# Binder design notes: an aromatic, arginine-rich face on a zinc-ribbon protein

The site poses a mixed chemical problem. Exposed tryptophans and phenylalanines invite nonpolar contact, but arginines sit among them, and a few acidic residues interrupt the positive charge. A binder has to cover the greasy surface while giving the charged groups suitable partners. The target is a zinc-ribbon domain containing protein from Pseudoalteromonas; the binder is a 92-residue miniprotein.

All structures and binding outcomes on this page come from a structure prediction model, and none has been measured.

Target sequence: MYLNHPRYGNKPITTNTSVTIEAIENAHWRYSRLKYFPNTVILADIKKQNYAIFPRTLYVDIEEHCETCSKAFIFFAQEQQYWFEILGFWVDSHCTRCFECRKHARYILTLRKRYDMLTSLANKTASEKTQRIELANTLYCLGIIKNINKVRD

Starting binder: MIEAIIRRLDPARPADDEAVDDLLRRVVADLRRAYPGSSYRFRREGNLYAIKFEYREDGRRKVLVAEFRYDPDTGRLSLLSFQIVEADPDPD

Predicted complex (target, then binder):
């Protein structure tokens, strides 16, 4: 049972592209050490990728376990295509957290950055003072800030 | 500190591919001492060599990409790429 990805679902996506196991494991340095689904191959457009010498010549659905929640998920070949051909991430990157844990971590990071920014302001408007207190309370409730005095008054 | 370990290859003049392999294995051994629990892979295609080294630093997973051209006539290893990338970037 795999966690759901809102775009790609929770099951391997079979394709009509047939390649050998050797071709898959030569396509990218990570693949020989990963559990992947051989019938899910998408051929890559390496002209769109960021790499120096060794492109990722194909994508394949990969079974992973989220390093945050430990639950099983799929790093989809279609997501890899988007990462490496549209977003321009270096082809050596890899997905180690499920969609929901990534989303939650980014939410936390955004709150911490805004809180730190507001805290550093010398002259806050009334709205900024209120926002800082609300952020501090949220961060305290999430266990990020341990000092209750940051949320008082 | 990773760059310093990789740069130890700059003055090296390995005589053949076996000597290149030995040098790269020593570099990785030093990297693994500095970053316990890391993993790595070597890649080679002709005279092109790569070290892919995955490690943790400050709670973040990173990949060192170090890629070289070996000139067997001179023994020179030319560093073509030195990149440290986030292993788990934020696509959103």
């Amino acid at each position: 049972m795999y966690l759901n990805h809102p775009r790609y679902g929770n099951k391997p996506i079979t394709t009509n592209t047939s390649v050998t196991i050797e071709a898959i494991e030569n396509a990218h340095w990570r693949y020989s050490r990963l559990k992947y689904f051989p019938n899910t191959v998408i051929l890559a457009d390496i002209k769109k990728q960021n790499y120096a010498i060794f492109p990722r010549t194909l994508y394949v659905d990969i079974e992973e376990h989220c390093e945050t929640c430990s639950k099983a998920f799929i790093f989809f070949a279609q997501e890899q295509q988007y990462w490496f051909e549209i977003l321009g991430f270096w082809v050596d990157s890899h997905c180690t957290r499920c969609f929901e844990c990534r989303k939650h971590a980014r939410y936390i990071l955004t709150l911490r950055k805004r809180y730190d920014m507001l805290t550093s302001l010398a002259n806050k408007t009334a709205s900024e003072k209120t926002q800082r207190i609300e952020l501090a309370n949220t961060l305290y409730c999430l266990g990020i800030i341990k000092n209750i005095n940051k949320v008082r008054d | 500190m990773i760059e310093a370990i990789i740069r130890r290859l700059d003055p090296a003049r390995p005589a053949d591919d076996e000597a290149v392999d030995d040098l790269l294995r020593r570099v990785v051994a030093d990297l693994r001492r500095a970053y316990p629990g890391s993993s790595y892979r070597f890649r080679r295609e002709g005279n092109l060599y790569a070290i892919k080294f995955e490690y943790r630093e400050d709670g973040r997973r990173k990949v060192l990409v170090a890629e070289f051209r070996y000139d067997p006539d001179t023994g020179r290893l030319s560093l073509l790429s030195f990149q440290i990338v986030e292993a788990d970037p934020d696509p959103d």

The starting binder lays a four-stranded sheet and its C-terminal loop on the target. In the sheet, R41 and V63 meet W29, E54 pairs with R30, and R56 and R61 both pair with the target's E67. In the loop, D88 bonds to T96 and R97, while P89 and P91 rest against W83 and F89. Replacements below are always in the binder, and the residues they touch are the target's. Each variant is compared with the parent, the best design so far.

## 1. R41E/R43K/R56K/V65H

All four positions are on the sheet. In the parent, R41 covers W29 and hydrogen-bonds to S32 and to the backbone of W29, though it sits near the like-charged R33. R43 lies against F54, R56 forms a salt bridge with E67, and V65 lies against D92.

The variant comes out far behind in the prediction, and the parent stays. The model settles on no dependable pose, so the new contacts cannot be read and no single replacement can be blamed.

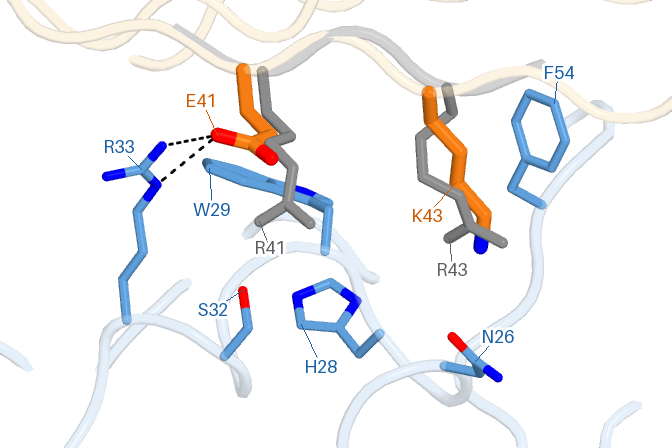
R41E and R43K with target residues N26, H28, W29, S32, R33 and F54; the old side chains are gray, the new ones orange and the target blue. Dashes in these pictures mark polar contacts in a single prediction; the text follows the consensus of the predictions, so the two can differ.

## 2. E45S/E54N/S81T/D88G

E45 on strand 1 rests against F54, and E54 on strand 2 pairs with R30. S81 on strand 4 only grazes A52 and W90. D88 in the loop bonds to T96 and forms a salt bridge with R97.

Predicted affinity decreases sharply, so the parent is kept. Again there is no trustworthy pose. Asparagine and glycine cannot supply the negative charge of E54 and D88, which plausibly hurts beside arginines, but the variant does not separate the two.

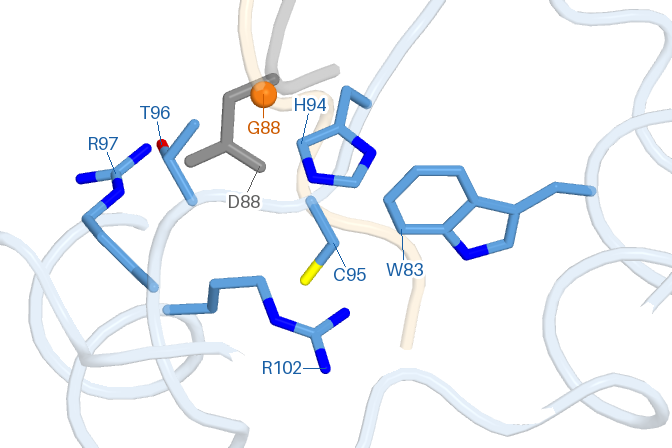
D88G with target residues W83, H94, C95, T96, R97 and R102.

## 3. E67A/V85H/D88E/D90N

E67 on strand 3 lies along I53 and hydrogen-bonds to its backbone. V85 on strand 4 covers W90. In the loop, D88 holds T96 and R97, and D90 pairs with R106.

This variant falls far behind the parent, which remains in place. E88 keeps the R97 salt bridge but comes close to the target's like-charged E67. H85 still covers W90, and N90 hydrogen-bonds to R106 without a salt bridge. A67 merely brushes I53; losing the polar side chain there may be part of the cost.

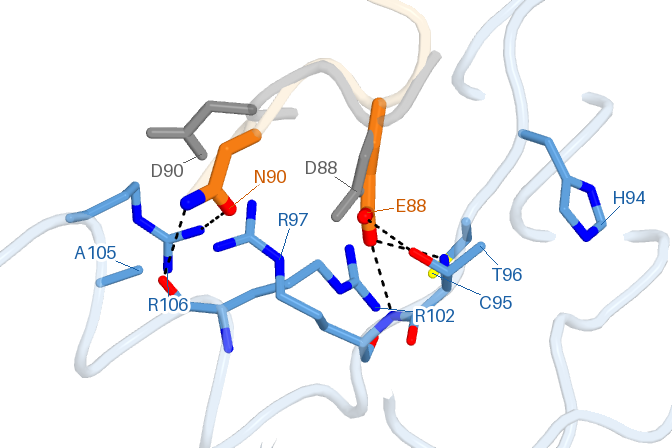
D88E and D90N with target residues H94, C95, T96, R97, R102, A105 and R106.

## 4. S39D/R43M/E45R/P91N

Three replacements are on strand 1, where S39 makes slight contact with R33 and both R43 and E45 lie against F54. The fourth is in the loop, where P91 touches W83, F89 and R102.

Predicted affinity increases, and all four replacements carry forward in a new parent. D39 forms a salt bridge with R33, M43 reaches both W29 and F54, and R45 adds a hydrogen bond to the backbone of I53. N91 keeps only light contact with F89 and R102. An acid facing an arginine and a nonpolar side chain facing aromatics are likely contributors, though the four arrive together.

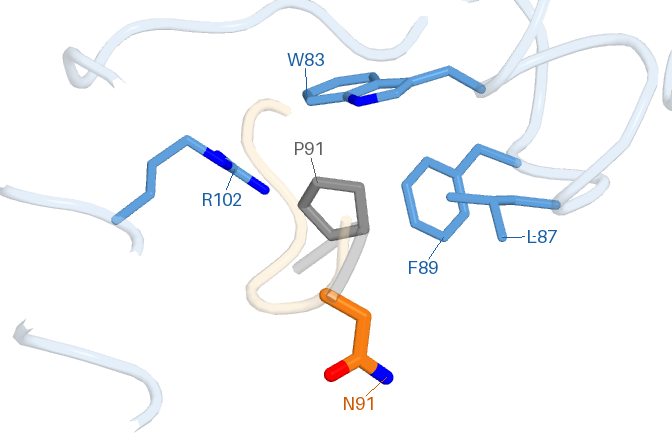
P91N with target residues W83, L87, F89 and R102.

## 5. D39E/R41D/R45Q/D92E

D39 pairs with R33, R41 covers W29, and R45 touches F54 and the backbone of I53. At the end of the loop, D92 forms a salt bridge with R106.

The variant comes out behind in the prediction, by a plain rather than a large margin, and the parent stays. D41 gains a salt bridge with R33, but E39 scarcely meets that arginine, Q45 loses its hydrogen bond, and E92 has only light contact with R102 and R106. The longer acids keep their charge yet lose their pairing, so side-chain size probably matters here.

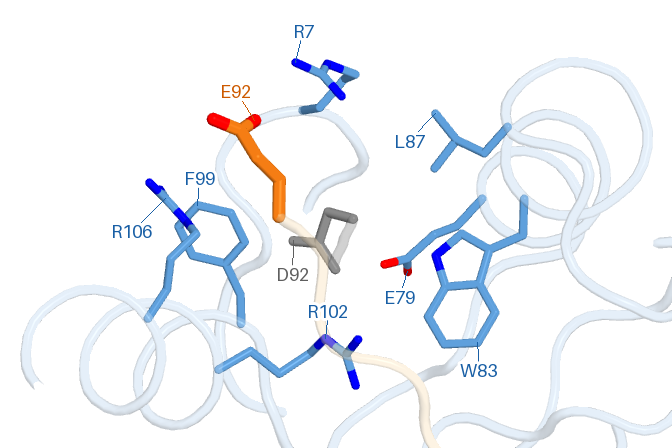
D92E with target residues R7, E79, W83, L87, F99, R102 and R106.

## 6. R61N/E67I/Q83M/P89D

R61 on strand 3 pairs with the target's E67. The binder's own E67 holds I53, Q83 on strand 4 lies against W90, and P89 in the loop sits among W83, F89 and S93.

The prediction places this variant far below the parent, which is retained. No reliable pose emerges. R61N removes a positive charge facing an acid and P89D puts a charge among aromatics; either could contribute, but the contacts cannot settle it.

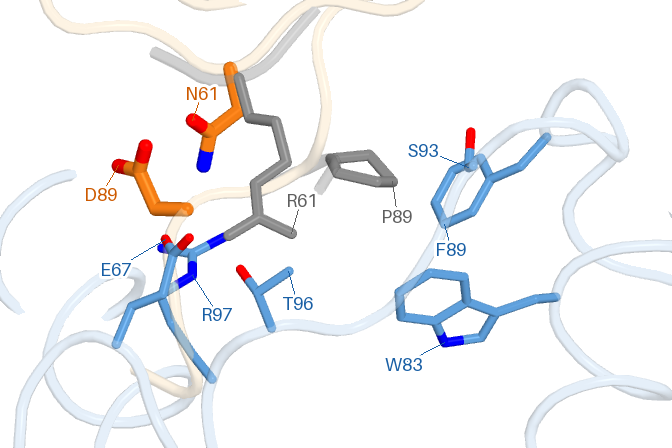
P89D and R61N, with the variant laid onto the earlier design's pose, and target residues E67, W83, F89, S93, T96 and R97.

## 7. L48G/E67A/V85T/D90E

L48 on strand 2 covers I53, next to E67, which also bonds to the backbone there. V85 lies over W90, and D90 in the loop pairs with R97.

Predicted affinity drops by a large margin, and the parent is unchanged. E90 gains salt bridges with R102 and R106, so the loop is not short of charge pairing. On the sheet, however, G48 only skims I53 and F54, T85 has no lasting contact, and A67 loses the hydrogen bond. Reduced nonpolar cover is a likely factor, since glycine has no side chain to offer.

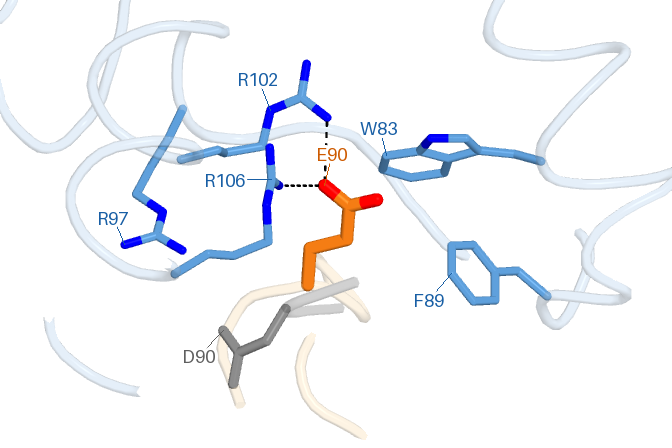
D90E with target residues W83, F89, R97, R102 and R106.

## 8. R44F/R61E/A87S/D90W

R44 on strand 1 has slight contact with F54. R61 pairs with the target's E67, A87 makes a backbone-to-backbone hydrogen bond with H94, and D90 pairs with R97.

The outcome is far worse than the parent, which carries on. W90 gains broad contact with W83, L87, F89, R102 and R106, while S87 keeps the backbone bond and F44 still only grazes F54. E61 now faces an acid of like charge, and that repulsion probably counts against the variant.

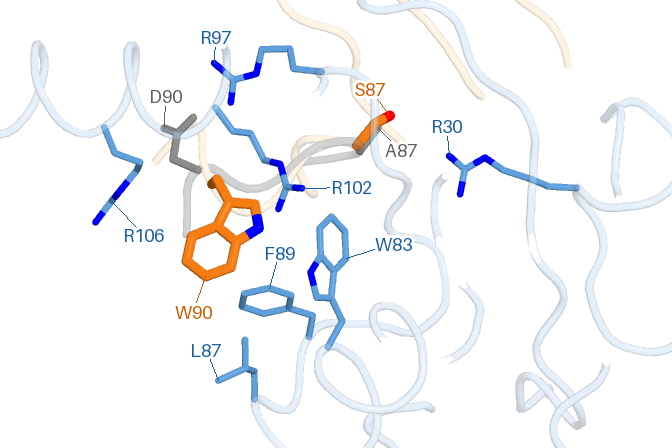
D90W and A87S with target residues R30, W83, L87, F89, R97, R102 and R106.

## 9. D39S/M43R/K52Q/V85F

D39 pairs with R33, and M43 covers W29 and F54. K52 on strand 2 touches W29 and forms a salt bridge with D92, while V85 covers W90.

The variant lands far behind, leaving the parent in place. F85 reaches D92 as well as W90, and Q52 exchanges its salt bridge for a hydrogen bond. R43 loses W29, and S39 has only faint contact with R33. Serine carries no charge to pair with that arginine, a probable part of the loss.

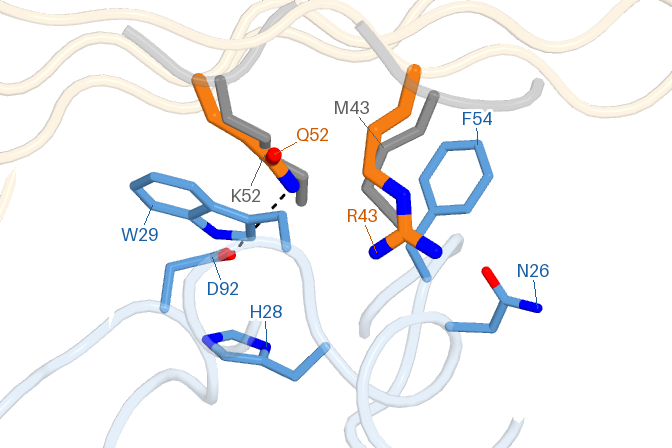
K52Q and M43R with target residues N26, H28, W29, F54 and D92.

## 10. D39W/R41W/D88V/P89Q

D39 pairs with R33 and R41 covers W29. D88 bonds to T96 and forms salt bridges with R97 and R102, while P89 sits against W83, F89 and S93.

Predicted affinity decreases greatly, and the parent holds. W41 still covers W29, and Q89 adds a hydrogen bond to S93 but loses F89. V88 keeps only R97. W39 lies against R33 without a charge to pair with it, which may explain some of the loss.

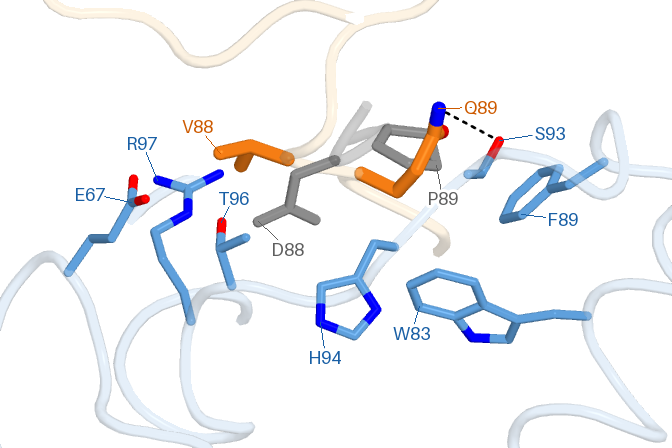
D88V and P89Q with target residues E67, W83, F89, S93, H94, T96 and R97.

## 11. K52Y/V85R/D88V/D92Q

K52 touches W29 and pairs with D92. V85 covers W90, D88 holds T96, R97 and R102, and the binder's D92 pairs with R106.

The variant comes out ahead in the prediction, and its four replacements join the parent. Y52 stays against W29 and D92, R85 stays on W90, and V88 rests on T96. Q92 reaches W83 and F89 and hydrogen-bonds to R102. V63 and V65 also gain contact with W90. Wider cover of the tryptophans plausibly outweighs the lost salt bridges, but no replacement is isolated.

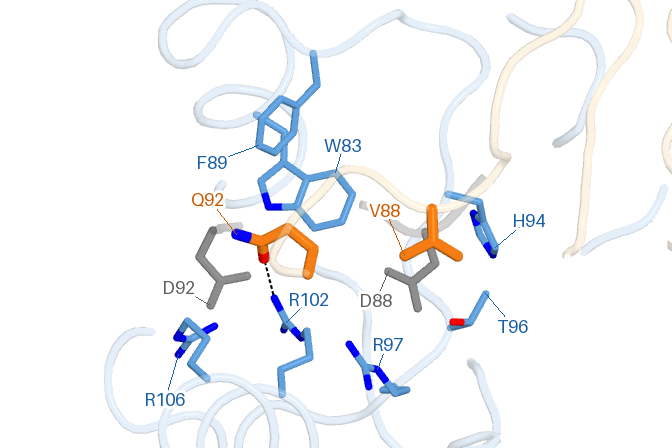
D88V and D92Q with target residues W83, F89, H94, T96, R97, R102 and R106.

## 12. R45E/Y52K/R85V/V88D

Each replacement restores the starting residue. In the parent, R45 lies against F54, Y52 against W29 and D92, R85 against W90, and V88 against T96.

This variant is predicted to be far weaker, so the parent stays. K52 and D88 regain their salt bridges with D92 and R97, while E45 and V85 keep their aromatic neighbors. V63 and V65, however, no longer touch W90. That loss of nonpolar cover is a likely contributor.

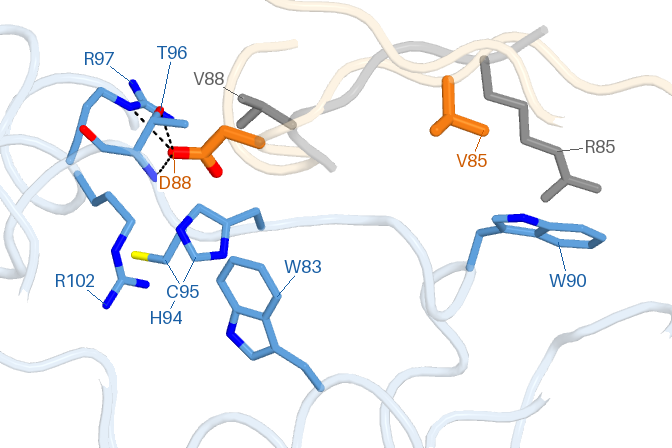
V88D and R85V with target residues W83, W90, H94, C95, T96, R97 and R102.

## 13. V65R/E67K/R85Y/V88T

V65 on strand 3 covers W90 and D92, and E67 lies against I53 and F54. R85 meets W90, and V88 meets T96.

The variant comes out far behind, and the parent is kept. The model offers no pose firm enough to interpret, so the contacts do not explain the result.

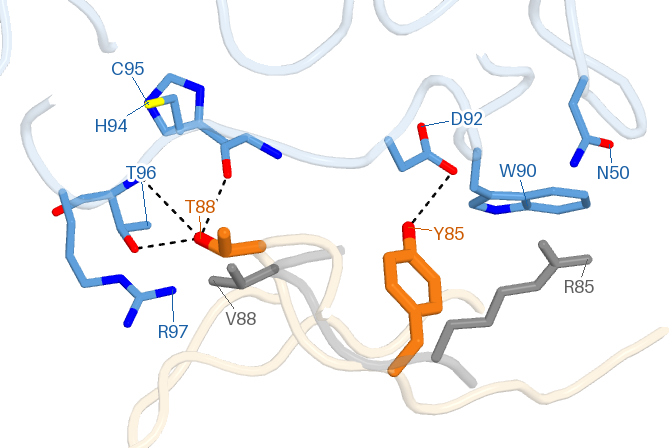
V88T and R85Y with target residues N50, W90, D92, H94, C95, T96 and R97.

## 14. D39P/R45I/R61Y/E86W

D39 pairs with R33, R45 lies against F54, and R61 pairs with the target's E67. E86 on strand 4 has slight contact with W90.

Predicted affinity falls a long way, and the parent remains. I45 keeps F54, Y61 moves to T96, and W86 makes only light contact with W90 and S93. Neither P39 nor Y61 carries a charge, so two salt bridges vanish, a probable cause of some of the drop.

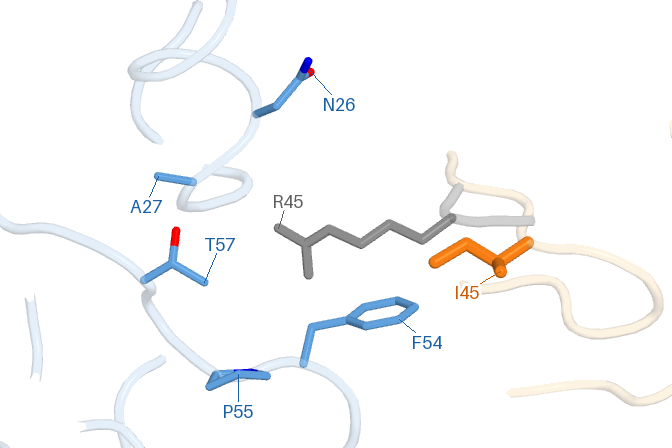
R45I with target residues N26, A27, F54, P55 and T57.

## 15. E18A/V28A/V63L/E67K

E18 and V28 are on helix 2, away from the target. V63 covers W29 and W90, and E67 lies against I53 and F54.

The result is far worse than the parent, which is retained. L63 keeps both tryptophans and adds D92, K67 keeps only I53, and the helix positions still touch nothing. These modest contact changes do not account for so large a drop.

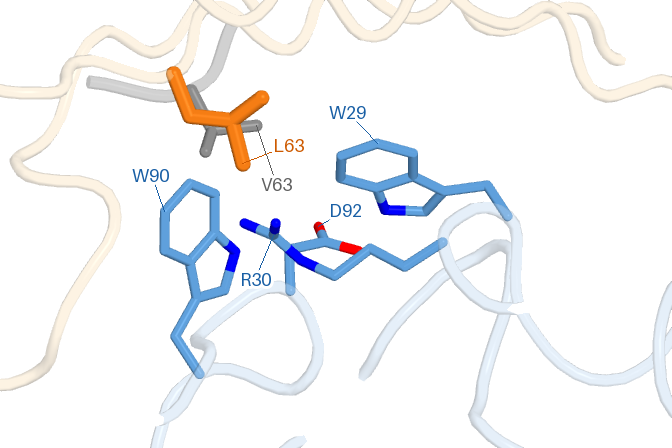
V63L with target residues W29, R30, W90 and D92.

## 16. A50N/Y52F/E86D/V88A

A50 on strand 2 lies against F54, Y52 against W29 and D92, and V88 against T96. E86 grazes W90.

The variant finishes far behind, and the parent stands. N50 keeps F54, and D86 makes light contact with W90 and S93. F52 holds W29 but gives up D92 for F54, while A88 loses T96 and only brushes H94. Alanine's smaller side chain probably explains that last loss, though not necessarily the whole result.

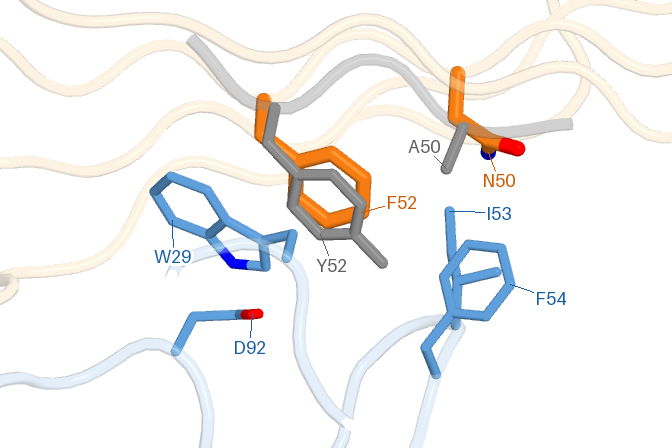
Y52F and A50N with target residues W29, I53, F54 and D92.

## The best design

The overall best is the variant from section 11, predicted to be far better than the start. It carries S39D/R43M/E45R/K52Y/V85R/D88V/P91N/D92Q.

Final binder: MIEAIIRRLDPARPADDEAVDDLLRRVVADLRRAYPGSDYRFMRRGNLYAIYFEYREDGRRKVLVAEFRYDPDTGRLSLLSFQIREAVPDNQ

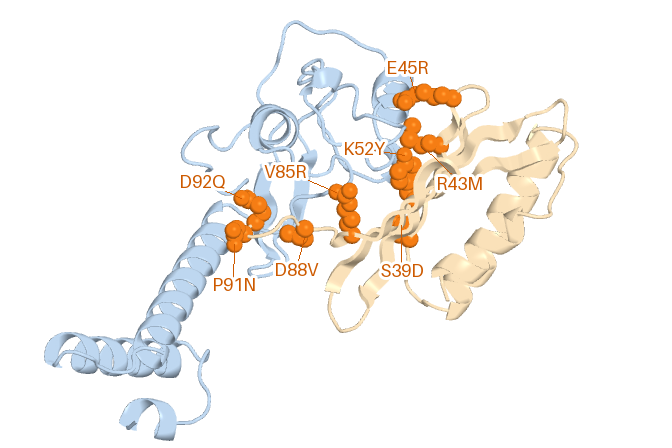
The whole final complex, with the target pale blue, the binder pale orange and the side chains that differ from the start shown as orange spheres.

## What this target wants from a binder

The predictions favor a sheet that covers the aromatics and places charges only where they have partners. Because replacements were always tested in groups, these are leanings rather than proofs.

On strand 1, position 39 favors a short acid for R33: glutamate loses the salt bridge, and serine, tryptophan and proline also sit in losing variants. Arginine at 41 suits W29 and S32. Methionine at 43 suits W29, and arginine at 45 is the favored neighbor for F54.

Across the rest of the sheet, Y52 serves W29 and D92, while V63, V65 and R85 cover W29 and W90. L48, A50 and L80 provide small or nonpolar cover near I53 and F54. E54 answers R30, and R61 answers the target's E67. The binder's own E67 is best left alone, since alanine, isoleucine and lysine all appear in losing variants.

In the loop, P89 and Q92 meet W83 and F89, and A87 holds H94 through its backbone. Position 88 is less certain: valine appears in both a winning and a losing variant, and aspartate serves the earlier parents.

The things to avoid are an acid facing the target's E67, an uncharged residue opposite R33, and thinner cover over the tryptophans. New contacts alone are a poor guide, as several variants gain them and still fall far behind.